Interviewer: Which surface of the target does this antibody Fv cover? The target is a toxin from Alphaproteobacteria, or possibly one domain of it.

Its sequence is: MKALSFSPRAEADIDGIWDYSAENWGPDQADRYTDEIRDACHALASGGKQGRVTNVRPGYRKCPTGSHVIYFRDRGDWLEIIRVLHTAQDAERHL

The starting Fv is: VH: QVQLVQSGAEVKKPGASVKVSCKAFGYRFWLYVIHWVRQAPGQGLEWVGWIDTLTGVTNYAQKFQGRVTMTRDTSISTAYMELSRLRSDDTAVYYCARSRNIYSPFDIWGQGTMVTVSS VL: DIQMTQSPSSVSASVGDRVTIACRASESIDDDLNWYQQRPGKAPQLLIYAADELQSGVPSRFSGSGSGTDFTLTINSLQPEDFATYYCQQSYTTSSTFGGGTKLEIK

Folding the sequences together gives this model.
Amino acid sequence: MKALSFSPRAEADIDGIWDYSAENWGPDQADRYTDEIRDACHALASGGKQGRVTNVRPGYRKCPTGSHVIYFRDRGDWLEIIRVLHTAQDAERHL
Amino acid sequence: QVQLVQSGAEVKKPGASVKVSCKAFGYRFWLYVIHWVRQAPGQGLEWVGWIDTLTGVTNYAQKFQGRVTMTRDTSISTAYMELSRLRSDDTAVYYCARSRNIYSPFDIWGQGTMVTVSS
Amino acid sequence: DIQMTQSPSSVSASVGDRVTIACRASESIDDDLNWYQQRPGKAPQLLIYAADELQSGVPSRFSGSGSGTDFTLTINSLQPEDFATYYCQQSYTTSSTFGGGTKLEIK
Repeated sequence: MKALSFSPRAEADIDGIWDYSAENWGPDQADRYTDEIRDACHALASGGKQGRVTNVRPGYRKCPTGSHVIYFRDRGDWLEIIRVLHTAQDAERHL
Repeated sequence: QVQLVQSGAEVKKPGASVKVSCKAFGYRFWLYVIHWVRQAPGQGLEWVGWIDTLTGVTNYAQKFQGRVTMTRDTSISTAYMELSRLRSDDTAVYYCARSRNIYSPFDIWGQGTMVTVSS
Repeated sequence: DIQMTQSPSSVSASVGDRVTIACRASESIDDDLNWYQQRPGKAPQLLIYAADELQSGVPSRFSGSGSGTDFTLTINSLQPEDFATYYCQQSYTTSSTFGGGTKLEIK
């Protein structure tokens, strides 16, 4: 089990996901969806999910969850969550 | 407004335990690490440990290994520090503080909780 | 364990003075050195991070410098509200440590 960190952009991503979800499906659904993202991040830290290597940036891995993809990097002592982007977004432009 | 609000002052006897709470407001609690730092009267700051609020992973200063337990409840955005087998030299103000990761500065601090250990 | 040594332990100064506080790490911590201000009876507040980056809202009379093992906090043109205790802190390892503090007193 590793500690996690969330980049400032990942924080903004997650806040934006909540806002969009709440606007379209209400705050309860927004909470449930962001909890799924949280739980996916927990599974990455515990080894329950491994993610896949991505060619976008050296050392980055990705893990799909819902309509989004978690981009992260192993920093040795911790995992760093870099972005949480919609599956339709161009990772190269946004990473 | 981003803030950390701690539980009230405690008076304990030697040998007892104390559990201090730290509730987060105005930000997404599970995105940040919570540290605990204490300050004995007239003394400097002493780092006690951190908890990763999402995973529950902890790291404690060697001095506190075996006596401190840090936990959290993400559903109420609250971190806890429990210190057992209290001694008079555990009398201090206990602060919680957040950081973005385990290698980042502590940008928001709680108001502090005075714990007094006396016979 | 990385030991953080601050000097001086206290300093007396007048409003308008320039004050310099030193912090030395027992081994290199690159620029992972943070400075905190603690006014009497208050929680610490972050002043400077990454050795020389001012936290938002901190007056420009505060500055930091250094890297590796030797670091400095400088207060230019000391103001009445600057009388406080100052702490350095390394965030280079998973087990953070604070310096012993420097108390800045009015002369």

Designer: It covers the toxin's N-terminal strand, the helical faces beside it, and a loop from later in the chain, mostly using its VH loops. Every effect described here rests on a model's score for a predicted interface, so structures and outcomes alike are computed, not measured. Binder residues are marked VH or VL, and all others belong to the target. Numbering runs sequentially along each chain.

Interviewer: Start with VH L54N. What happens in that mutant?

Designer: VH Leu54, in CDR-H2, rests against Leu4, Phe6 and Arg38. With asparagine, predicted binding is about the same, so the start remains the running best. The new residue keeps the Leu4 contact and its backbone hydrogen-bonds to His42, while VH Asn101 gains a hydrogen bond to Ser5. These bonds may offset the lost packing.

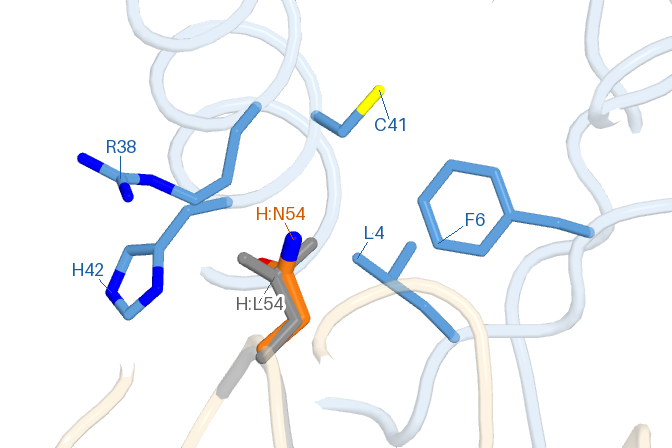
VH L54N, with the old side chain in gray, the new one in orange, and target Leu4, Phe6, Arg38, Cys41 and His42 in blue. Each close-up shows one of several predicted models, with close polar atoms joined by dashes; the text goes by what most predictions agree on, which may be fewer bonds.

Interviewer: What about VH R100N?

Designer: VH Arg100, in CDR-H3, lies against Pro8 and forms a salt bridge with Glu11. The mutant is inferior by the score. Asparagine hydrogen-bonds to the backbone of Phe6, but that probably cannot repay the loss of arginine's reach and charge.

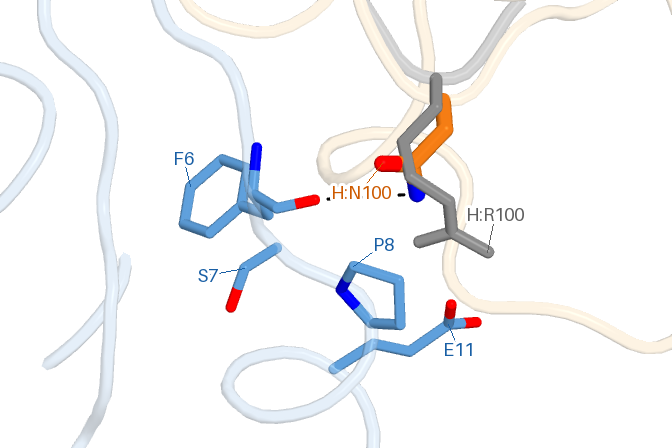
VH R100N beside target Phe6, Ser7, Pro8 and Glu11.

Interviewer: And VH R28Q?

Designer: VH Arg28, in CDR-H1, touches Ile14 and makes a salt bridge with Asp15 on a target helix. Predicted binding is far weaker with glutamine. The model cannot place this mutant reliably, so there are no new contacts to read. Glutamine is polar but neutral, which suggests that the charge pair is an important anchor.

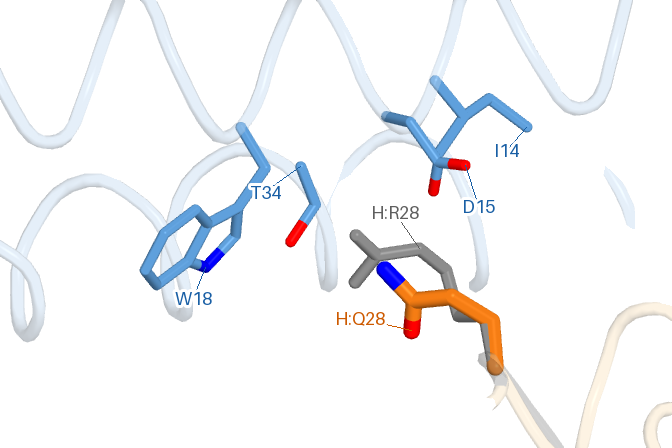
VH R28Q with target Ile14, Asp15, Trp18 and Thr34.

Interviewer: How does VH W50L fare?

Designer: VH Trp50, in CDR-H2, leans on Ala3. The mutant is about level with the running best by the score and is set aside. Leucine makes no lasting target contact, and VH Asn101 picks up a hydrogen bond to Ser5. The large ring seems to contribute little against so small a side chain.

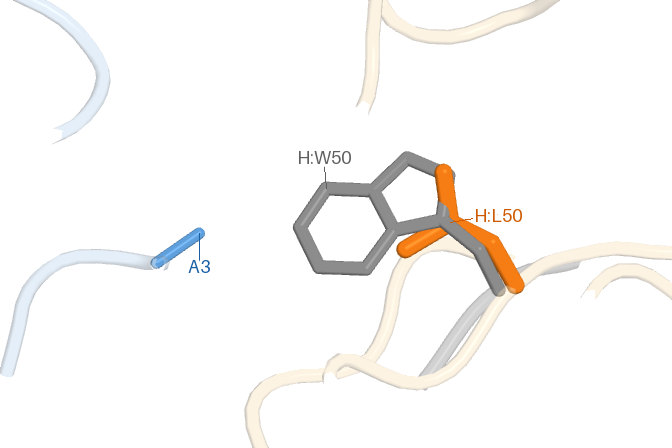
VH W50L near target Ala3.

Interviewer: What does VH T55Y do?

Designer: VH Thr55, also in CDR-H2, sits against Met1 and Leu4. The mutant is expected to be a far weaker binder. No dependable bound arrangement emerges, so the cause is uncertain, but a tyrosine ring may be too bulky for the space by the target's N-terminus.

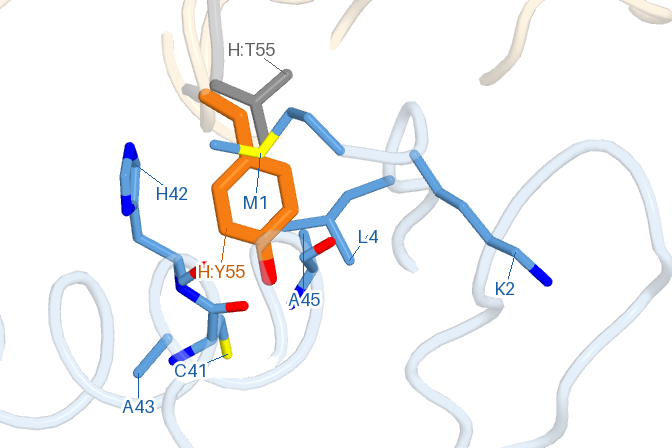
VH T55Y laid onto the earlier design's pose, with target Met1, Lys2, Leu4, Cys41, His42, Ala43 and Ala45.

Interviewer: What comes of VH I102P?

Designer: VH Ile102, in CDR-H3, only grazes Ala3. The proline mutant is superior by the score and becomes the running best. Proline has no persistent target contact. VH Asn101 gains the hydrogen bond to Ser5, but that bond also appears in mutants that score no better, so the contacts do not explain the gain. Proline restricts the backbone and might hold the loop in a useful shape.

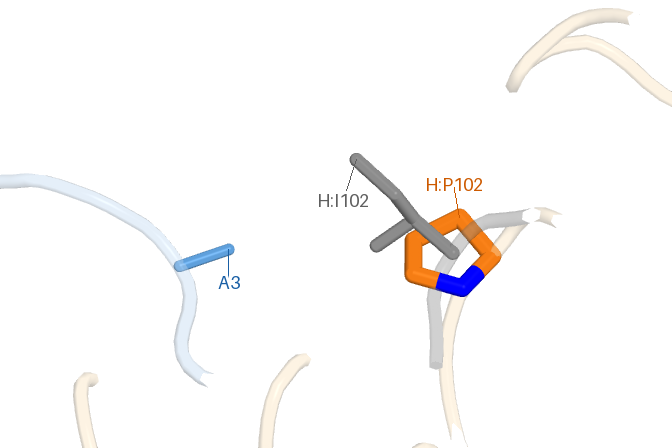
VH I102P near target Ala3.

Interviewer: On that background, what about VH W30I?

Designer: VH Trp30, in CDR-H1, spans Phe6, Ile14 and Arg38. Predicted binding is far weaker after this edit. The model settles on no trustworthy placement. Tryptophan's broad ring meets strand and helix residues at once, and the smaller, branched isoleucine probably cannot bridge them.

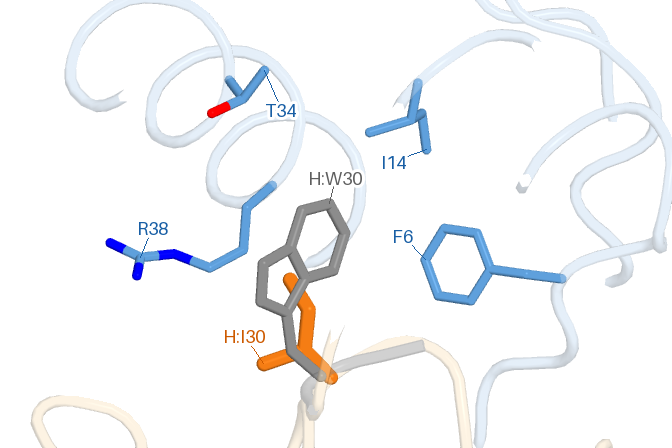
VH W30I laid onto the earlier design's pose, with target Phe6, Ile14, Thr34 and Arg38.

Interviewer: How does VH L54Y compare?

Designer: In the running best, VH Leu54 contacts Leu4, Phe6, Arg38 and His42. The mutant is inferior by the score. Tyrosine keeps Arg38 and His42 and hydrogen-bonds to Asp39, but leaves the strand. VH Asp52 also loses its hold on Ala3 and the Leu4 backbone, and VH Arg28 comes off Ile14. Although VH Arg100 gains a bond to the Phe6 backbone and VH Tyr103 settles against Asp77, the larger ring seems to shift the binder away from more useful contacts.

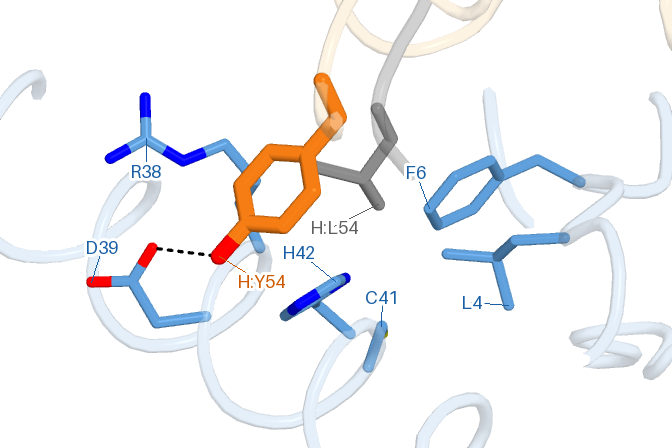
VH L54Y among target Leu4, Phe6, Arg38, Asp39, Cys41 and His42.

Interviewer: And VH Y103R?

Designer: VH Tyr103, in CDR-H3, lies against Trp78 in the target loop. Predicted binding is stronger with arginine, and the edit joins VH I102P in the running best. Arginine still meets Trp78, and now VH Asn101 and VH Pro102 do too, with VH Asn101 giving up Ser5. VH Val57 also reaches Ala3. A flexible side chain may let more of CDR-H3 gather around the target's ring.

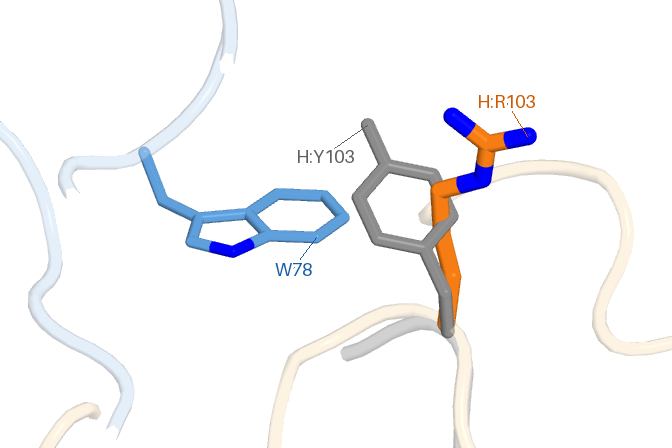
VH Y103R beside target Trp78.

Interviewer: What is the effect of VH T55I?

Designer: VH Thr55 still touches Met1 and Leu4. Predicted binding is essentially unchanged, so threonine stays. Isoleucine keeps both contacts and adds His42 and Ala45, while VH Leu54 loses Leu4 and Phe6. It looks like an even trade between neighbours.

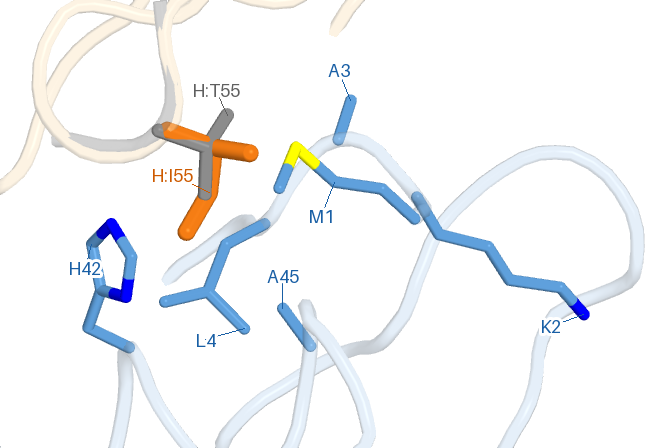
VH T55I with target Met1, Lys2, Ala3, Leu4, His42 and Ala45.

Interviewer: What happens with VH R103W?

Designer: VH Arg103 rests on Trp78. This mutant is expected to be a weaker binder. The new tryptophan also touches Trp78, but VH Asn101 and VH Pro102 lose it, VH Asn101 returns to Ser5, and VH Trp50 leaves Ala3. The CDR-H3 contacts resemble those seen with tyrosine, suggesting that an aromatic ring here keeps its neighbours away from Trp78.

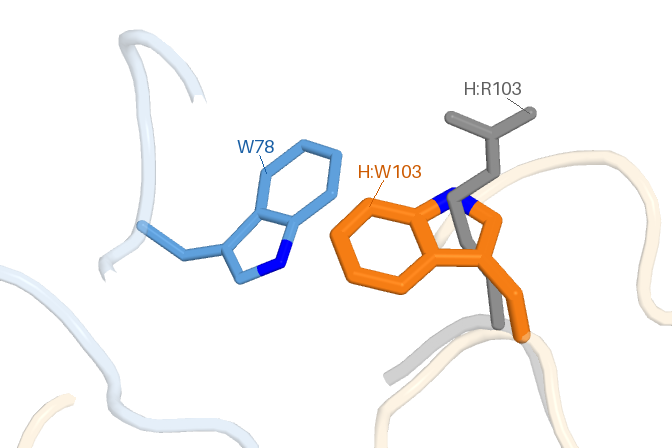
VH R103W beside target Trp78.

Interviewer: How about VH V33F?

Designer: VH Val33, in CDR-H1, has no consistent contact with the target. The mutant is superior by the score and becomes the running best, retaining VH I102P+Y103R. Phenylalanine lies along Ala3, Leu4 and Ser5, while VH Thr55 loses Leu4. The ring probably fills a gap over the strand that valine is too short to cross.

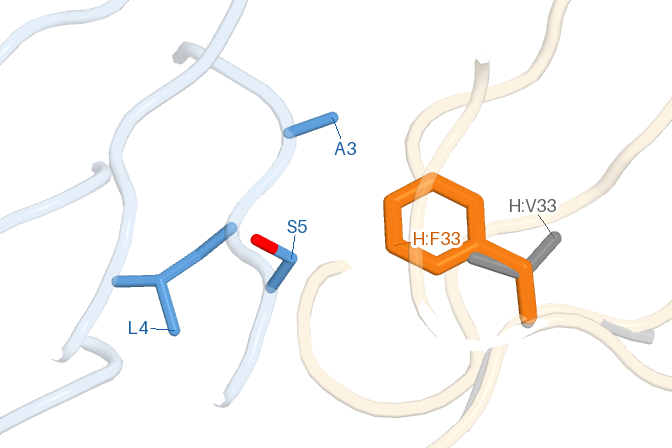
VH V33F with target Ala3, Leu4 and Ser5.

Interviewer: Where does VH T55D rank?

Designer: VH Thr55 now touches only Met1. With aspartate, the design is far inferior by the score. Aspartate keeps Met1 and adds His42, so the contacts alone do not account for the drop. One possibility is the cost of partly burying a negative charge among largely nonpolar neighbours.

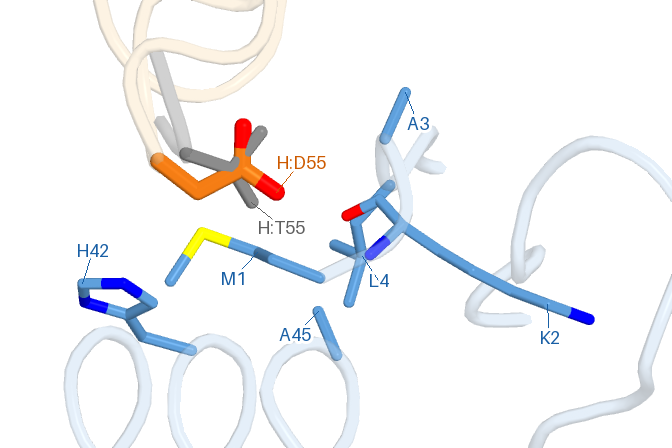
VH T55D with target Met1, Lys2, Ala3, Leu4, His42 and Ala45.

Interviewer: And VH Y32W?

Designer: VH Tyr32, in CDR-H1, presses against Glu11 and hydrogen-bonds to it. The mutant is expected to bind about equally well and is not carried forward. Tryptophan makes both interactions too, presumably because it also combines an aromatic face with a hydrogen-bond donor.

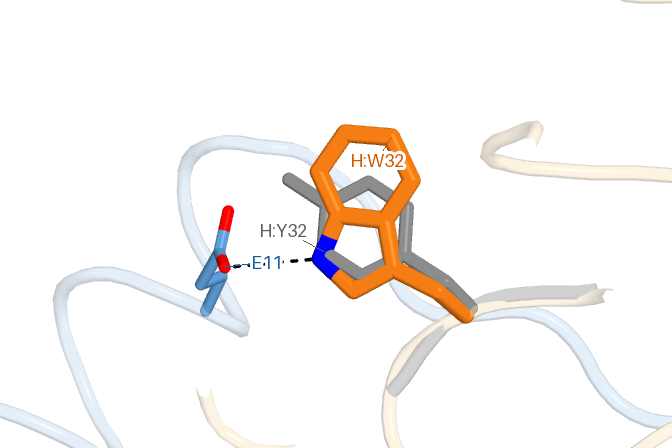
VH Y32W beside target Glu11.

Interviewer: What does VH T55A do?

Designer: It removes the threonine that meets Met1. The score is about the same, and the running best stands. Alanine only brushes Met1, Lys2, His42 and Ala45, which suggests that threonine's hydroxyl and extra bulk add little here.

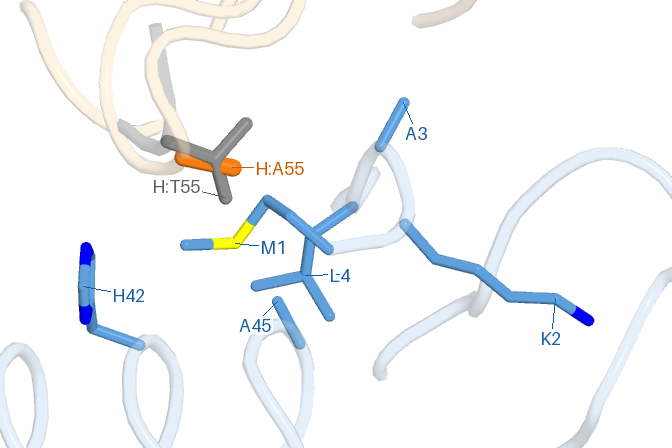
VH T55A with target Met1, Lys2, Ala3, Leu4, His42 and Ala45.

Interviewer: What about the charge reversal VH R103E?

Designer: VH Arg103 lies against Trp78, close to the similarly charged Arg75. Predicted binding holds about steady, and arginine is retained. Glutamate also contacts Trp78 and has its own like-charged neighbour, Asp77. Arginine's advantage over the aromatics therefore probably comes from its flexible shape more than its positive charge.

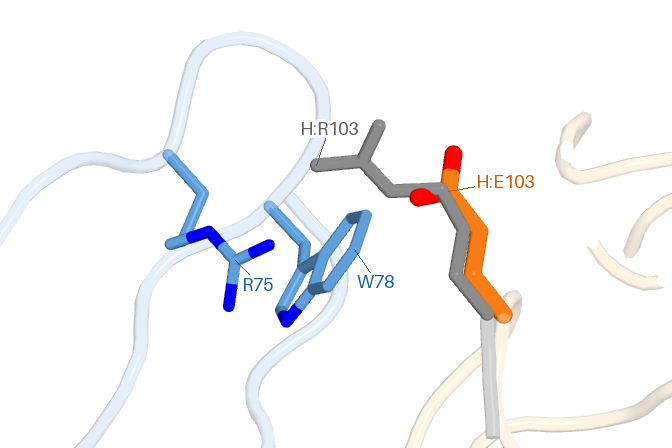
VH R103E near target Arg75 and Trp78.

Interviewer: How does VH D52N fare?

Designer: VH Asp52, in CDR-H2, touches Ala3 and hydrogen-bonds to the Leu4 backbone. The mutant is comparable by the score, so aspartate stays. Asparagine preserves both contacts, implying that size and hydrogen bonding matter more here than charge.

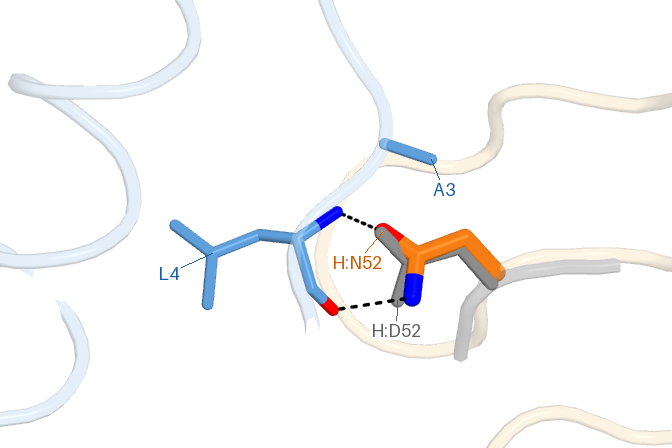
VH D52N beside target Ala3 and Leu4.

Interviewer: And VH L31M?

Designer: VH Leu31, in CDR-H1, sits against Phe6 and Glu11. Predicted binding is much the same with methionine, and leucine is kept. Methionine holds those contacts and extends to Ile14, while VH Arg100 gains a hydrogen bond to the Phe6 backbone. The cost of ordering a more flexible side chain may cancel those additions.

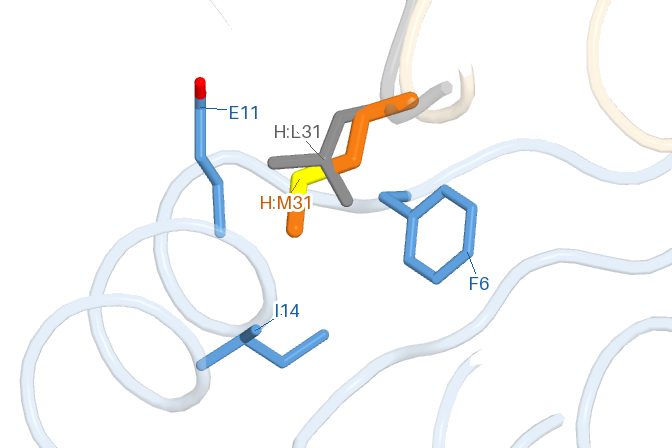
VH L31M with target Phe6, Glu11 and Ile14.

Interviewer: Which design ranks highest overall?

Designer: The one carrying VH V33F+I102P+Y103R. It is far superior to the start by the score, and its interface is predicted with confidence.

Its sequence is: VH: QVQLVQSGAEVKKPGASVKVSCKAFGYRFWLYFIHWVRQAPGQGLEWVGWIDTLTGVTNYAQKFQGRVTMTRDTSISTAYMELSRLRSDDTAVYYCARSRNPRSPFDIWGQGTMVTVSS VL: DIQMTQSPSSVSASVGDRVTIACRASESIDDDLNWYQQRPGKAPQLLIYAADELQSGVPSRFSGSGSGTDFTLTINSLQPEDFATYYCQQSYTTSSTFGGGTKLEIK

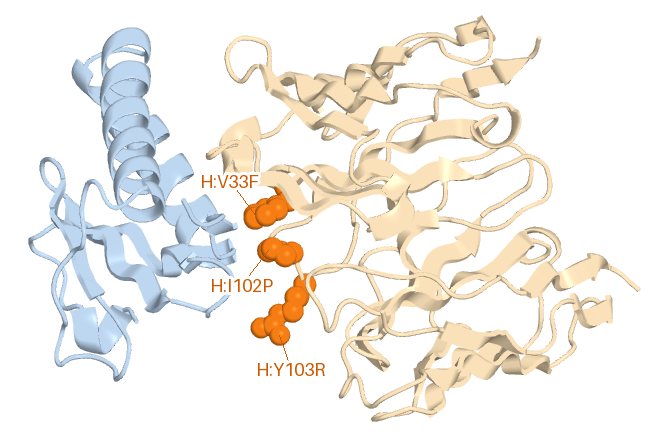
The whole final complex, with the target in pale blue, the binder in pale orange, and the side chains that differ from the start as orange spheres.

Interviewer: So what does this target want from a binder?

Designer: The predictions favor positive charges facing the acidic helix, with VH Arg28 at Asp15 and VH Arg100 at Glu11, and a broad ring at VH Trp30 to span Phe6, Ile14 and Arg38. Along the strand, they favor VH Phe33 over the shorter valine. Near Trp78, they favor VH Pro102 followed by a long, flexible side chain at VH position 103, where arginine and glutamate do about equally well.

They allow some latitude elsewhere in VH: leucine or methionine at 31, tyrosine or tryptophan at 32, tryptophan or leucine at 50, aspartate or asparagine at 52, leucine or asparagine at 54, and threonine, isoleucine or alanine at 55. They argue against replacing either salt-bridging arginine with a neutral amide, shrinking VH Trp30 to isoleucine, or placing tyrosine at VH 54, tyrosine or aspartate at VH 55, or a large aromatic ring at VH 103.